Substitutions in a minibinder against an actinomycete oxidoreductase

The target was an NAD(P)-dependent oxidoreductase from Actinomycetes, or possibly one domain of it.

Target sequence: MTALMTGLDVRDRLVVLVGGGDVTARRAARLRDAGAVLRIVAPRLSDTMVGLLDSLAEETDSSGRVPAVTWIPRRYRESDLDGAWLVHTATGVDLVDAEVAAAADRLRIWCVDAGHAG

Starting binder sequence: DLISKIKKALSKVPGLSGLDEEEIEMFIQIAYLSKKGQKNLSIKKDEEFKEKYEKIVEIINEILQ

Here is the predicted structure of the unmutated complex.
Amino acid sequence: MTALMTGLDVRDRLVVLVGGGDVTARRAARLRDAGAVLRIVAPRLSDTMVGLLDSLAEETDSSGRVPAVTWIPRRYRESDLDGAWLVHTATGVDLVDAEVAAAADRLRIWCVDAGHAG
Amino acid sequence: DLISKIKKALSKVPGLSGLDEEEIEMFIQIAYLSKKGQKNLSIKKDEEFKEKYEKIVEIINEILQ
Repeated sequence: MTALMTGLDVRDRLVVLVGGGDVTARRAARLRDAGAVLRIVAPRLSDTMVGLLDSLAEETDSSGRVPAVTWIPRRYRESDLDGAWLVHTATGVDLVDAEVAAAADRLRIWCVDAGHAG
Repeated sequence: DLISKIKKALSKVPGLSGLDEEEIEMFIQIAYLSKKGQKNLSIKKDEEFKEKYEKIVEIINEILQ
């Protein structure tokens, strides 16, 4: 999903990505192209995701003060959504993905469930 | 058998034994992503490991050389 397709501009806004697989890596790359600040929550990352994060290691938001990407190396907790404008979830575990969607609904955060195409 | 080698090395340091295989894999990825010269990727340290984080990464980096 891009900001322009939803009418939502994510530039310099926090987007939370739950999951560390290749689906999440593709979304992270597109969200960074749109200027989103990313919080990635996953206990481990695919090789593709590690490569992406390595390439982004010195990037910041437009102010230069906020790292463009933060990795939280553990399983999802609802508090990980604090400050998010959008959450994307693709963990491959239906219960976790449903919990993220339910929390996003309660917190009035836009939620994208990218599904499970790997 | 990298994970076993790392687990053995960590078991010799007080307070660093007991990491399971998934935690060790996580720290391998952290060590890789935090090896940049000037800036490191922002990685939010789990409270469980905050005081031990740098020592674990140091031991892993010595093994990976």

All structures and binding effects described here, however believable, were computed and not measured.

The first mutant, Q29L + I30L, was predicted to bind far worse than the starting binder, which served as the baseline. Both positions lay in the binder's second helix. Q29 had hydrogen-bonded to the backbone of target L45 and rested against L45, V50 and W71, while I30 had covered target W71 and P73. The mutant gave no reliable pose. Leucine cannot make glutamine's side-chain hydrogen bond and branches differently from isoleucine, so either substitution could have been responsible.

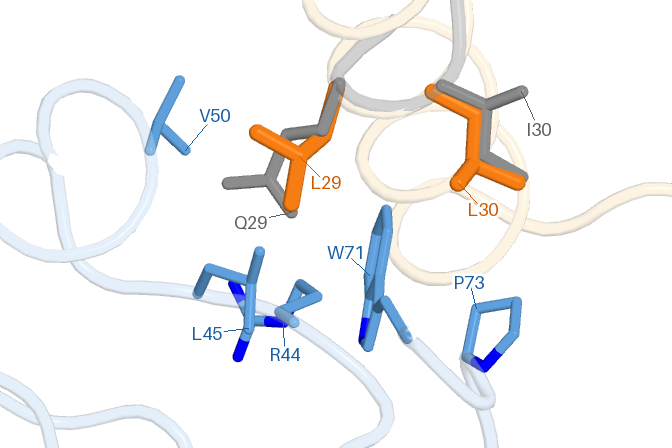
Q29L + I30L laid onto the baseline pose, with old side chains in gray, new ones in orange and target R44, L45, V50, W71 and P73 in blue. The close-ups each come from a single predicted structure, whose polar contacts are dashed; the text goes by what most predictions agree on, which may be fewer bonds.

M26K + I43V also had a large negative predicted effect. Binder M26, in the second helix, and I43, in the first strand, had both lain against target W71 and P73. No dependable complex was modelled. Lysine brought a charge to these nonpolar rings and valine offered less surface to cover them, but the two effects could not be separated.

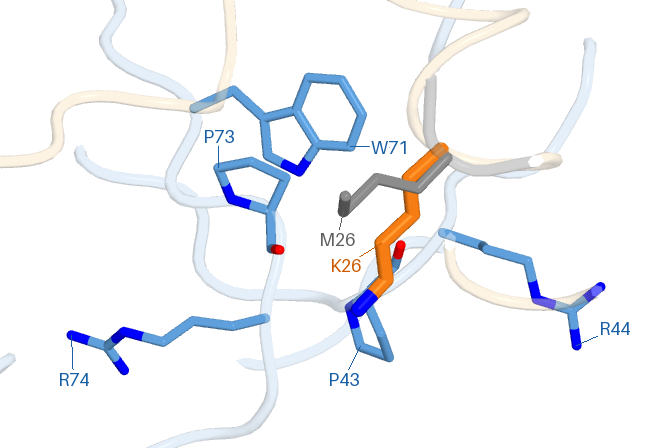
M26K laid onto the baseline pose, near target P43, R44, W71, P73 and R74.

E22D + K39Y was inferior by the score. Binder E22, in the second helix, had only grazed target R44, and the loop residue K39 had leaned on target E58. The mutant's placement was uncertain. Aspartate shortened the reach at 22, and tyrosine removed a positive charge beside an acidic residue, either of which might have mattered.

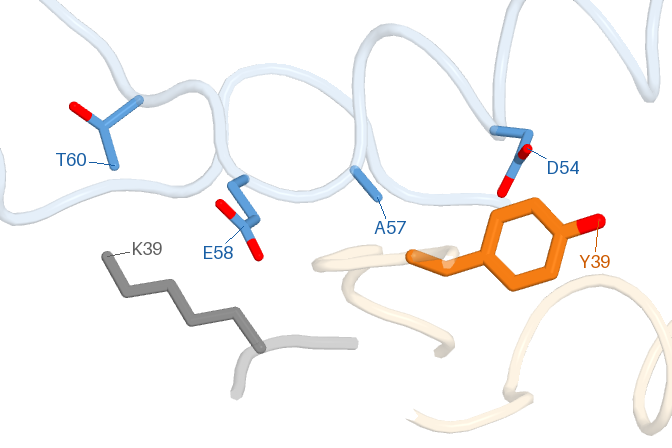
K39Y laid onto the baseline pose, near target D54, A57, E58 and T60.

For Y32R + I43K, the predicted effect was roughly neutral, and the baseline was kept. In the second helix, binder Y32 had contacted target V50 and hydrogen-bonded to D54. R32 still touched V50 but instead bonded to the backbone of target L45 and formed a salt bridge with D47. K43 made no lasting contact, giving up target W71 and P73. The binder shifted, and its S34 gained hydrogen bonds to target D54. New polar contacts may have offset the lost nonpolar ones, so the tie did not show that I43 was dispensable.

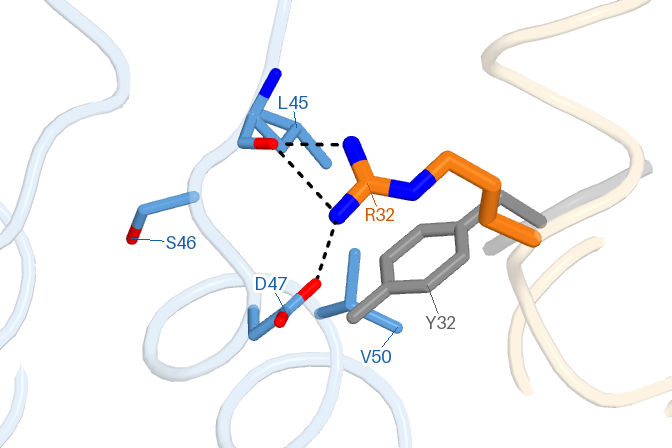
Y32R with the old binder laid onto the new pose, beside target L45, S46, D47 and V50.

The mutant M26L + Q38Y scored as far inferior to the baseline. Binder M26 had covered target W71 and P73, whereas Q38, in a loop, had scarcely reached target E58. No trustworthy pose emerged. Leucine is nonpolar but less flexible than methionine and may have fitted poorly, although the added tyrosine ring could equally have been the obstacle.

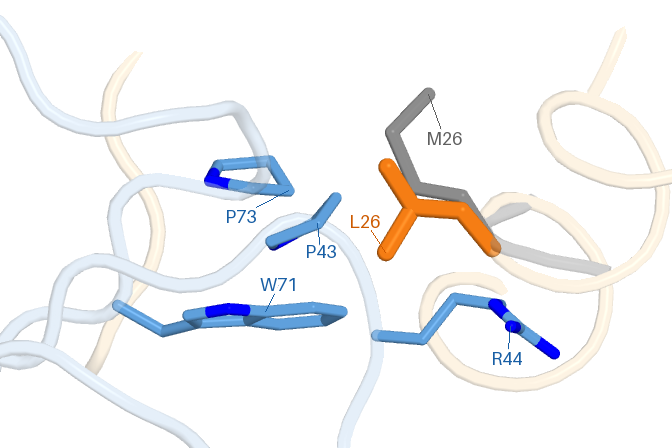
M26L laid onto the baseline pose, near target P43, R44, W71 and P73.

With I43L + K44R, predicted binding was much worse. Binder I43 had sat on target W71 and P73, and K44, just beyond the strand, had paired its backbone with W71 and touched I72. The mutant could not be placed with confidence. Both substitutions preserved chemical character, which suggested that shape mattered here. Isoleucine also favors a strand conformation more than leucine does.

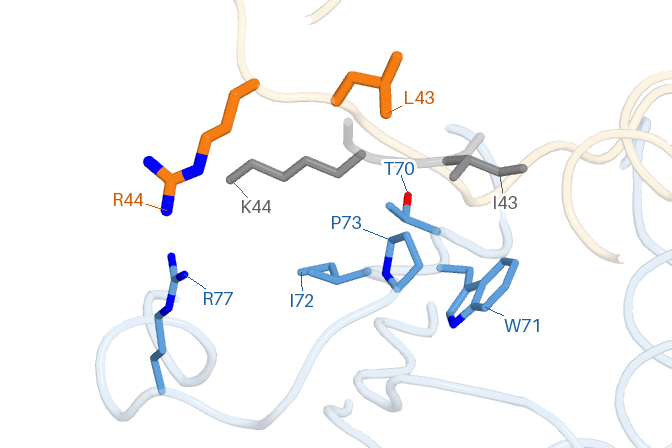
I43L + K44R laid onto the baseline pose, near target T70, W71, I72, P73 and R77.

E22N had a large positive predicted effect and became the baseline. Where glutamate had only brushed target R44, the shorter, neutral asparagine settled against it. Farther away, binder Q38 gained contact with target A57, and N40 formed hydrogen bonds to the backbones of target L56 and A68, while binder S42 lost its bond to target T70. Removing an acid beside an arginine would not normally be expected to help, so the gain may have come from better seating of the whole binder.

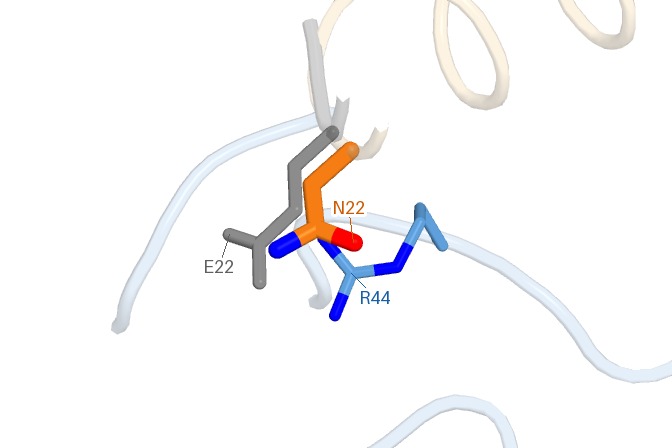
E22N beside target R44.

N22H + D46A was predicted to bind far worse than this new baseline. Binder N22 had rested on target R44, and the loop residue D46 had lain just within reach of target R74 and R77. The model found no convincing pose. Histidine may have been too bulky at 22, or the loss of the acid near the arginines may have hurt.

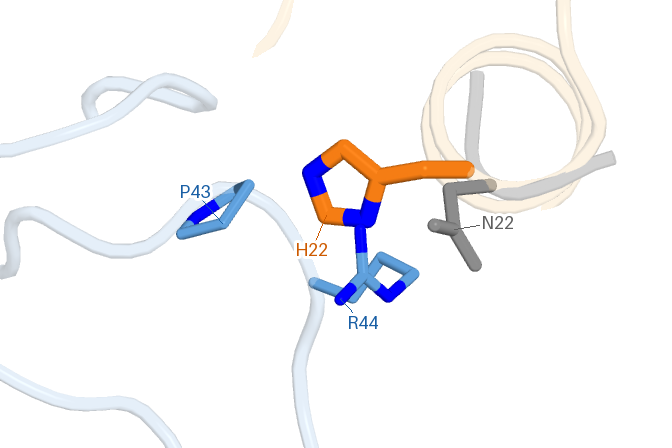
N22H laid onto the baseline pose, near target P43 and R44.

The single substitution I43F was far inferior by the score. The binder's contact with target W71 and P73 could no longer be assessed, because no reliable pose remained. Phenylalanine is amply hydrophobic, so its large, rigid ring probably did not fit the space that isoleucine had filled. The flexible lysine tried earlier could more easily have moved aside.

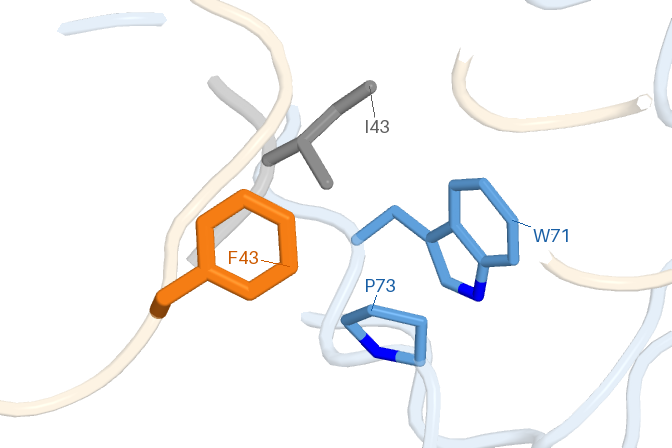
I43F laid onto the baseline pose, near target W71 and P73.

The predicted effect of N22W + L33E was strongly negative. Binder N22 had touched target R44, and L33, in the same helix, had nestled against target L53, D54 and W71. The mutant had no well-defined placement. Glutamate at 33 would have put a negative charge against nonpolar side chains and another acid, a plausible cause, though tryptophan's bulk at 22 may also have contributed.

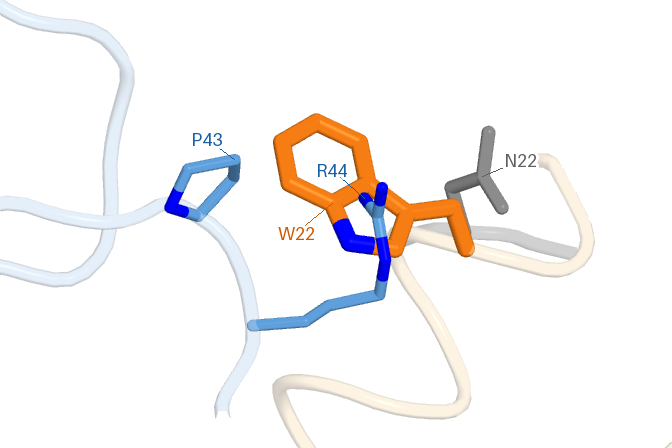
N22W laid onto the baseline pose, near target P43 and R44.

Q29E, too, was predicted to bind much worse. Binder Q29 had bonded to the backbone of target L45 amid contacts with V50 and W71, and its replacement left no credible pose. Glutamate has nearly the same shape, but it is charged and cannot donate a hydrogen bond. The result suggested that this sheltered site needed the neutral amide's ability to donate one, which the earlier leucine had also lacked.

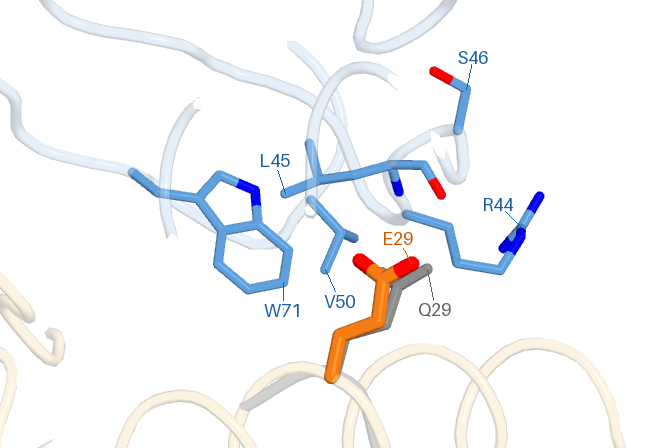
Q29E laid onto the baseline pose, near target R44, L45, S46, V50 and W71.

K39S + D46E came out inferior by the score. Binder position 39 made only glancing contacts before and after, whereas the longer E46 formed salt bridges with target R74 and R77, which D46 had hardly reached. However, binder N40 lost its hydrogen bonds to the backbones of target L56, A68 and V69, and both N40 and L41 bonded to target A57 instead. Exposed salt bridges often contribute little, and these apparently did not make up for the rearranged loop.

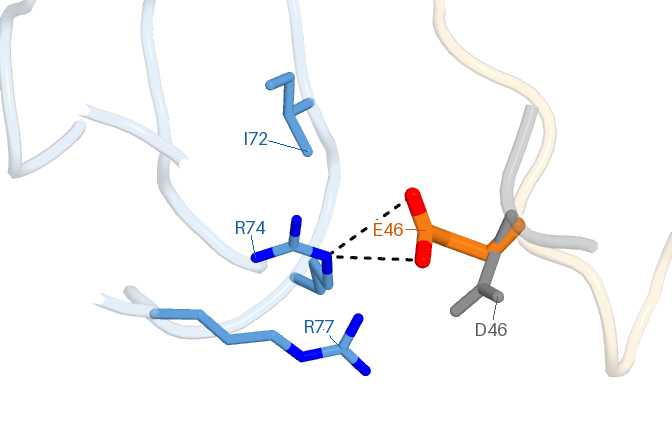
D46E beside target I72, R74 and R77.

Q38R + S42D was predicted to bind better, and both substitutions were carried forward. Binder Q38 had simply touched target A57. R38 kept that contact, bonded to the backbone of target D54 and formed salt bridges with D54 and E58, its long, positive side chain suiting this acidic patch. In the strand, binder D42 preserved serine's contact with target P67 and its backbone pairing with V69 and W71. Binder N40 and L41 also gained contact with target A57. The new contacts pointed toward the arginine, but neither substitution was tested alone.

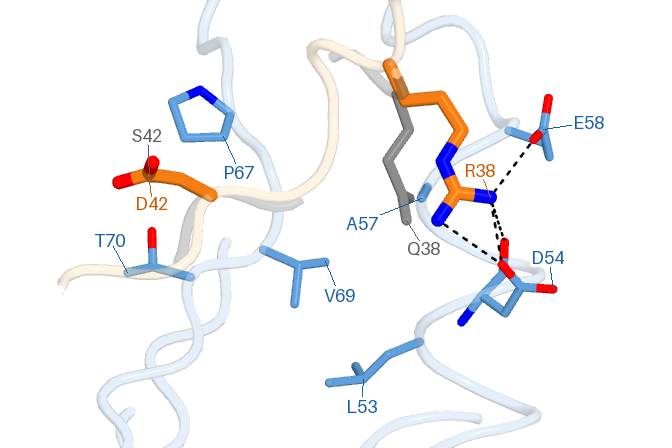
Q38R + S42D among target L53, D54, A57, E58, P67, V69 and T70.

For R38F + N40F, the predicted effect was negative and large. Binder F38 gave up the salt bridges and lay against target L53, A57, V69, T70 and W71. F40 touched target W71 but lost the bonds that N40 had made to the backbones of target L56, A68 and V69. The pose shifted, and binder L41 lost target L53 and A57. The rings seemed to have gained their nonpolar contacts at the expense of a better arrangement.

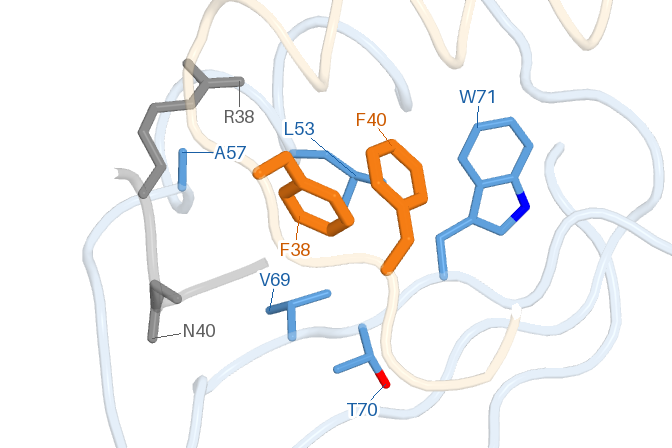
R38F + N40F with the old binder laid onto the new pose, beside target L53, A57, V69, T70 and W71.

N40G + D46N was superior by the score and became the baseline. Binder G40 lost asparagine's bond to target L56, but kept the backbone bonds to A68 and V69 and added one to A57. With no side chain, glycine may have let the loop approach more comfortably. Binder N46 hydrogen-bonded to the backbone of target P73, where D46 had held no stable contact, probably because an amide can donate to a carbonyl. Either substitution, or both, could have supplied the gain.

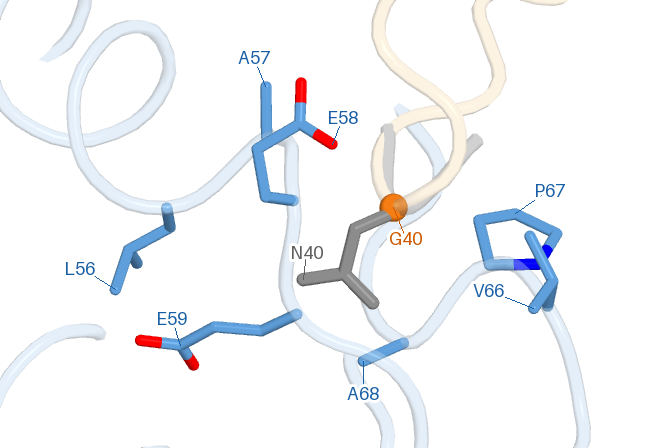
N40G near target L56, A57, E58, E59, V66, P67 and A68.

I30L + K39F was predicted to bind far worse. Binder L30 retained isoleucine's contacts with target W71 and P73. K39 had only skimmed the target, but F39 pressed onto target L53, V69 and W71 and made a backbone bond to A57. Binder L41 meanwhile lost target L53, A57 and V69 and moved onto W71. As with the earlier aromatic loop substitutions, a ring appeared to have displaced L41, though a cost from I30L could not be excluded.

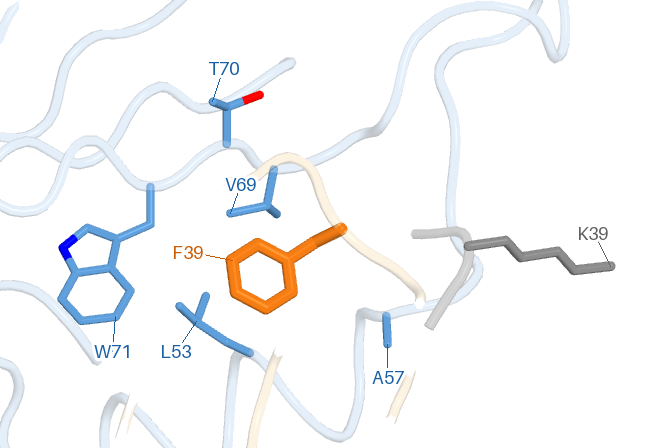
K39F with the old binder laid onto the new pose, beside target L53, A57, V69, T70 and W71.

By the score, L41F + N46F was far inferior. The binder's strand residue L41 had fitted among target L53, A57 and V69, and N46 had bonded to the backbone of target P73. No secure pose was obtained. Phenylalanine may have overfilled the first site, and its side chain could not hydrogen-bond at the second.

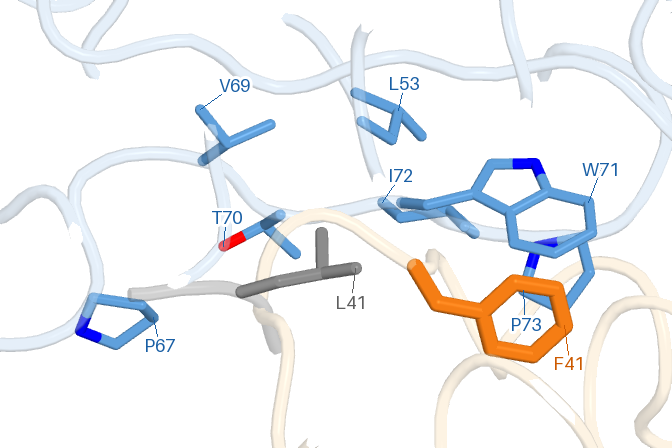
L41F laid onto the baseline pose, near target L53, P67, V69, T70, W71, I72 and P73.

Q29D + D42E had a strongly negative predicted effect. Binder Q29 had bonded to target L45, while D42 had touched target P67 and T70 and paired with the backbones of V69 and W71. The mutant's position was unresolved. Aspartate is shorter than glutamine and, like glutamate, charged and unable to donate a hydrogen bond. That fitted the earlier results at 29, but left the effect of D42E unknown.

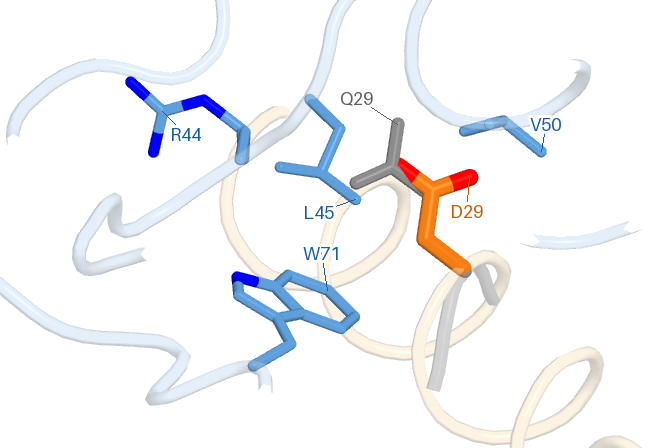
Q29D laid onto the baseline pose, near target R44, L45, V50 and W71.

The best design overall was therefore E22N + Q38R + N40G + S42D + D46N. It had a confidently modelled interface and was predicted to bind far better than the starting binder.

Final binder sequence: DLISKIKKALSKVPGLSGLDENEIEMFIQIAYLSKKGRKGLDIKKNEEFKEKYEKIVEIINEILQ

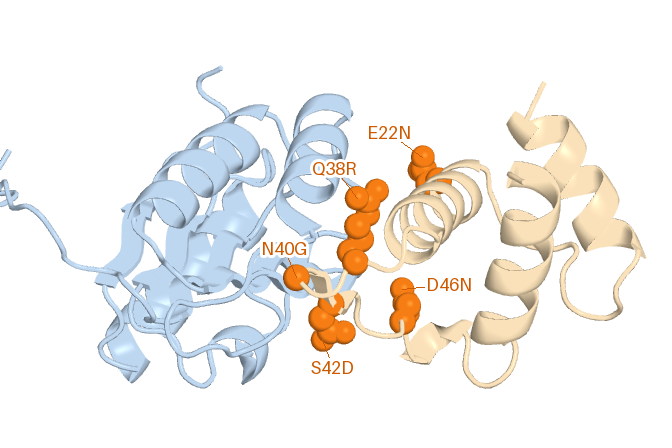
The whole final complex, with the target in pale blue, the binder in pale orange and the side chains that differ from the start as orange spheres.

The predictions favored a binder that covered the target's nonpolar surface with closely fitting, nonaromatic side chains: M26, I30 and I43 over target W71 and P73, L33 against target L53 and W71, and L41 among target L53, A57 and V69. They also favored backbone pairing from binder G40, D42 and K44 along target A68 to W71, and a neutral glutamine at binder position 29 bonded to the backbone of target L45. Around this core, the preferred binder residues were N22 beside target R44, N46 at the backbone of target P73, and Y32, K36 and R38 facing target D54.

The predictions argued most directly against an acid at binder position 29 and phenylalanine at 43. With less certainty, since the substitutions came in pairs, they also disfavored a charge at 26 or 33, bulky rings at 22, and aromatic side chains at 38 to 41. Extra salt bridges or nonpolar contacts did not improve predicted binding when they came with a loss of the backbone pairing at 40 or the displacement of L41.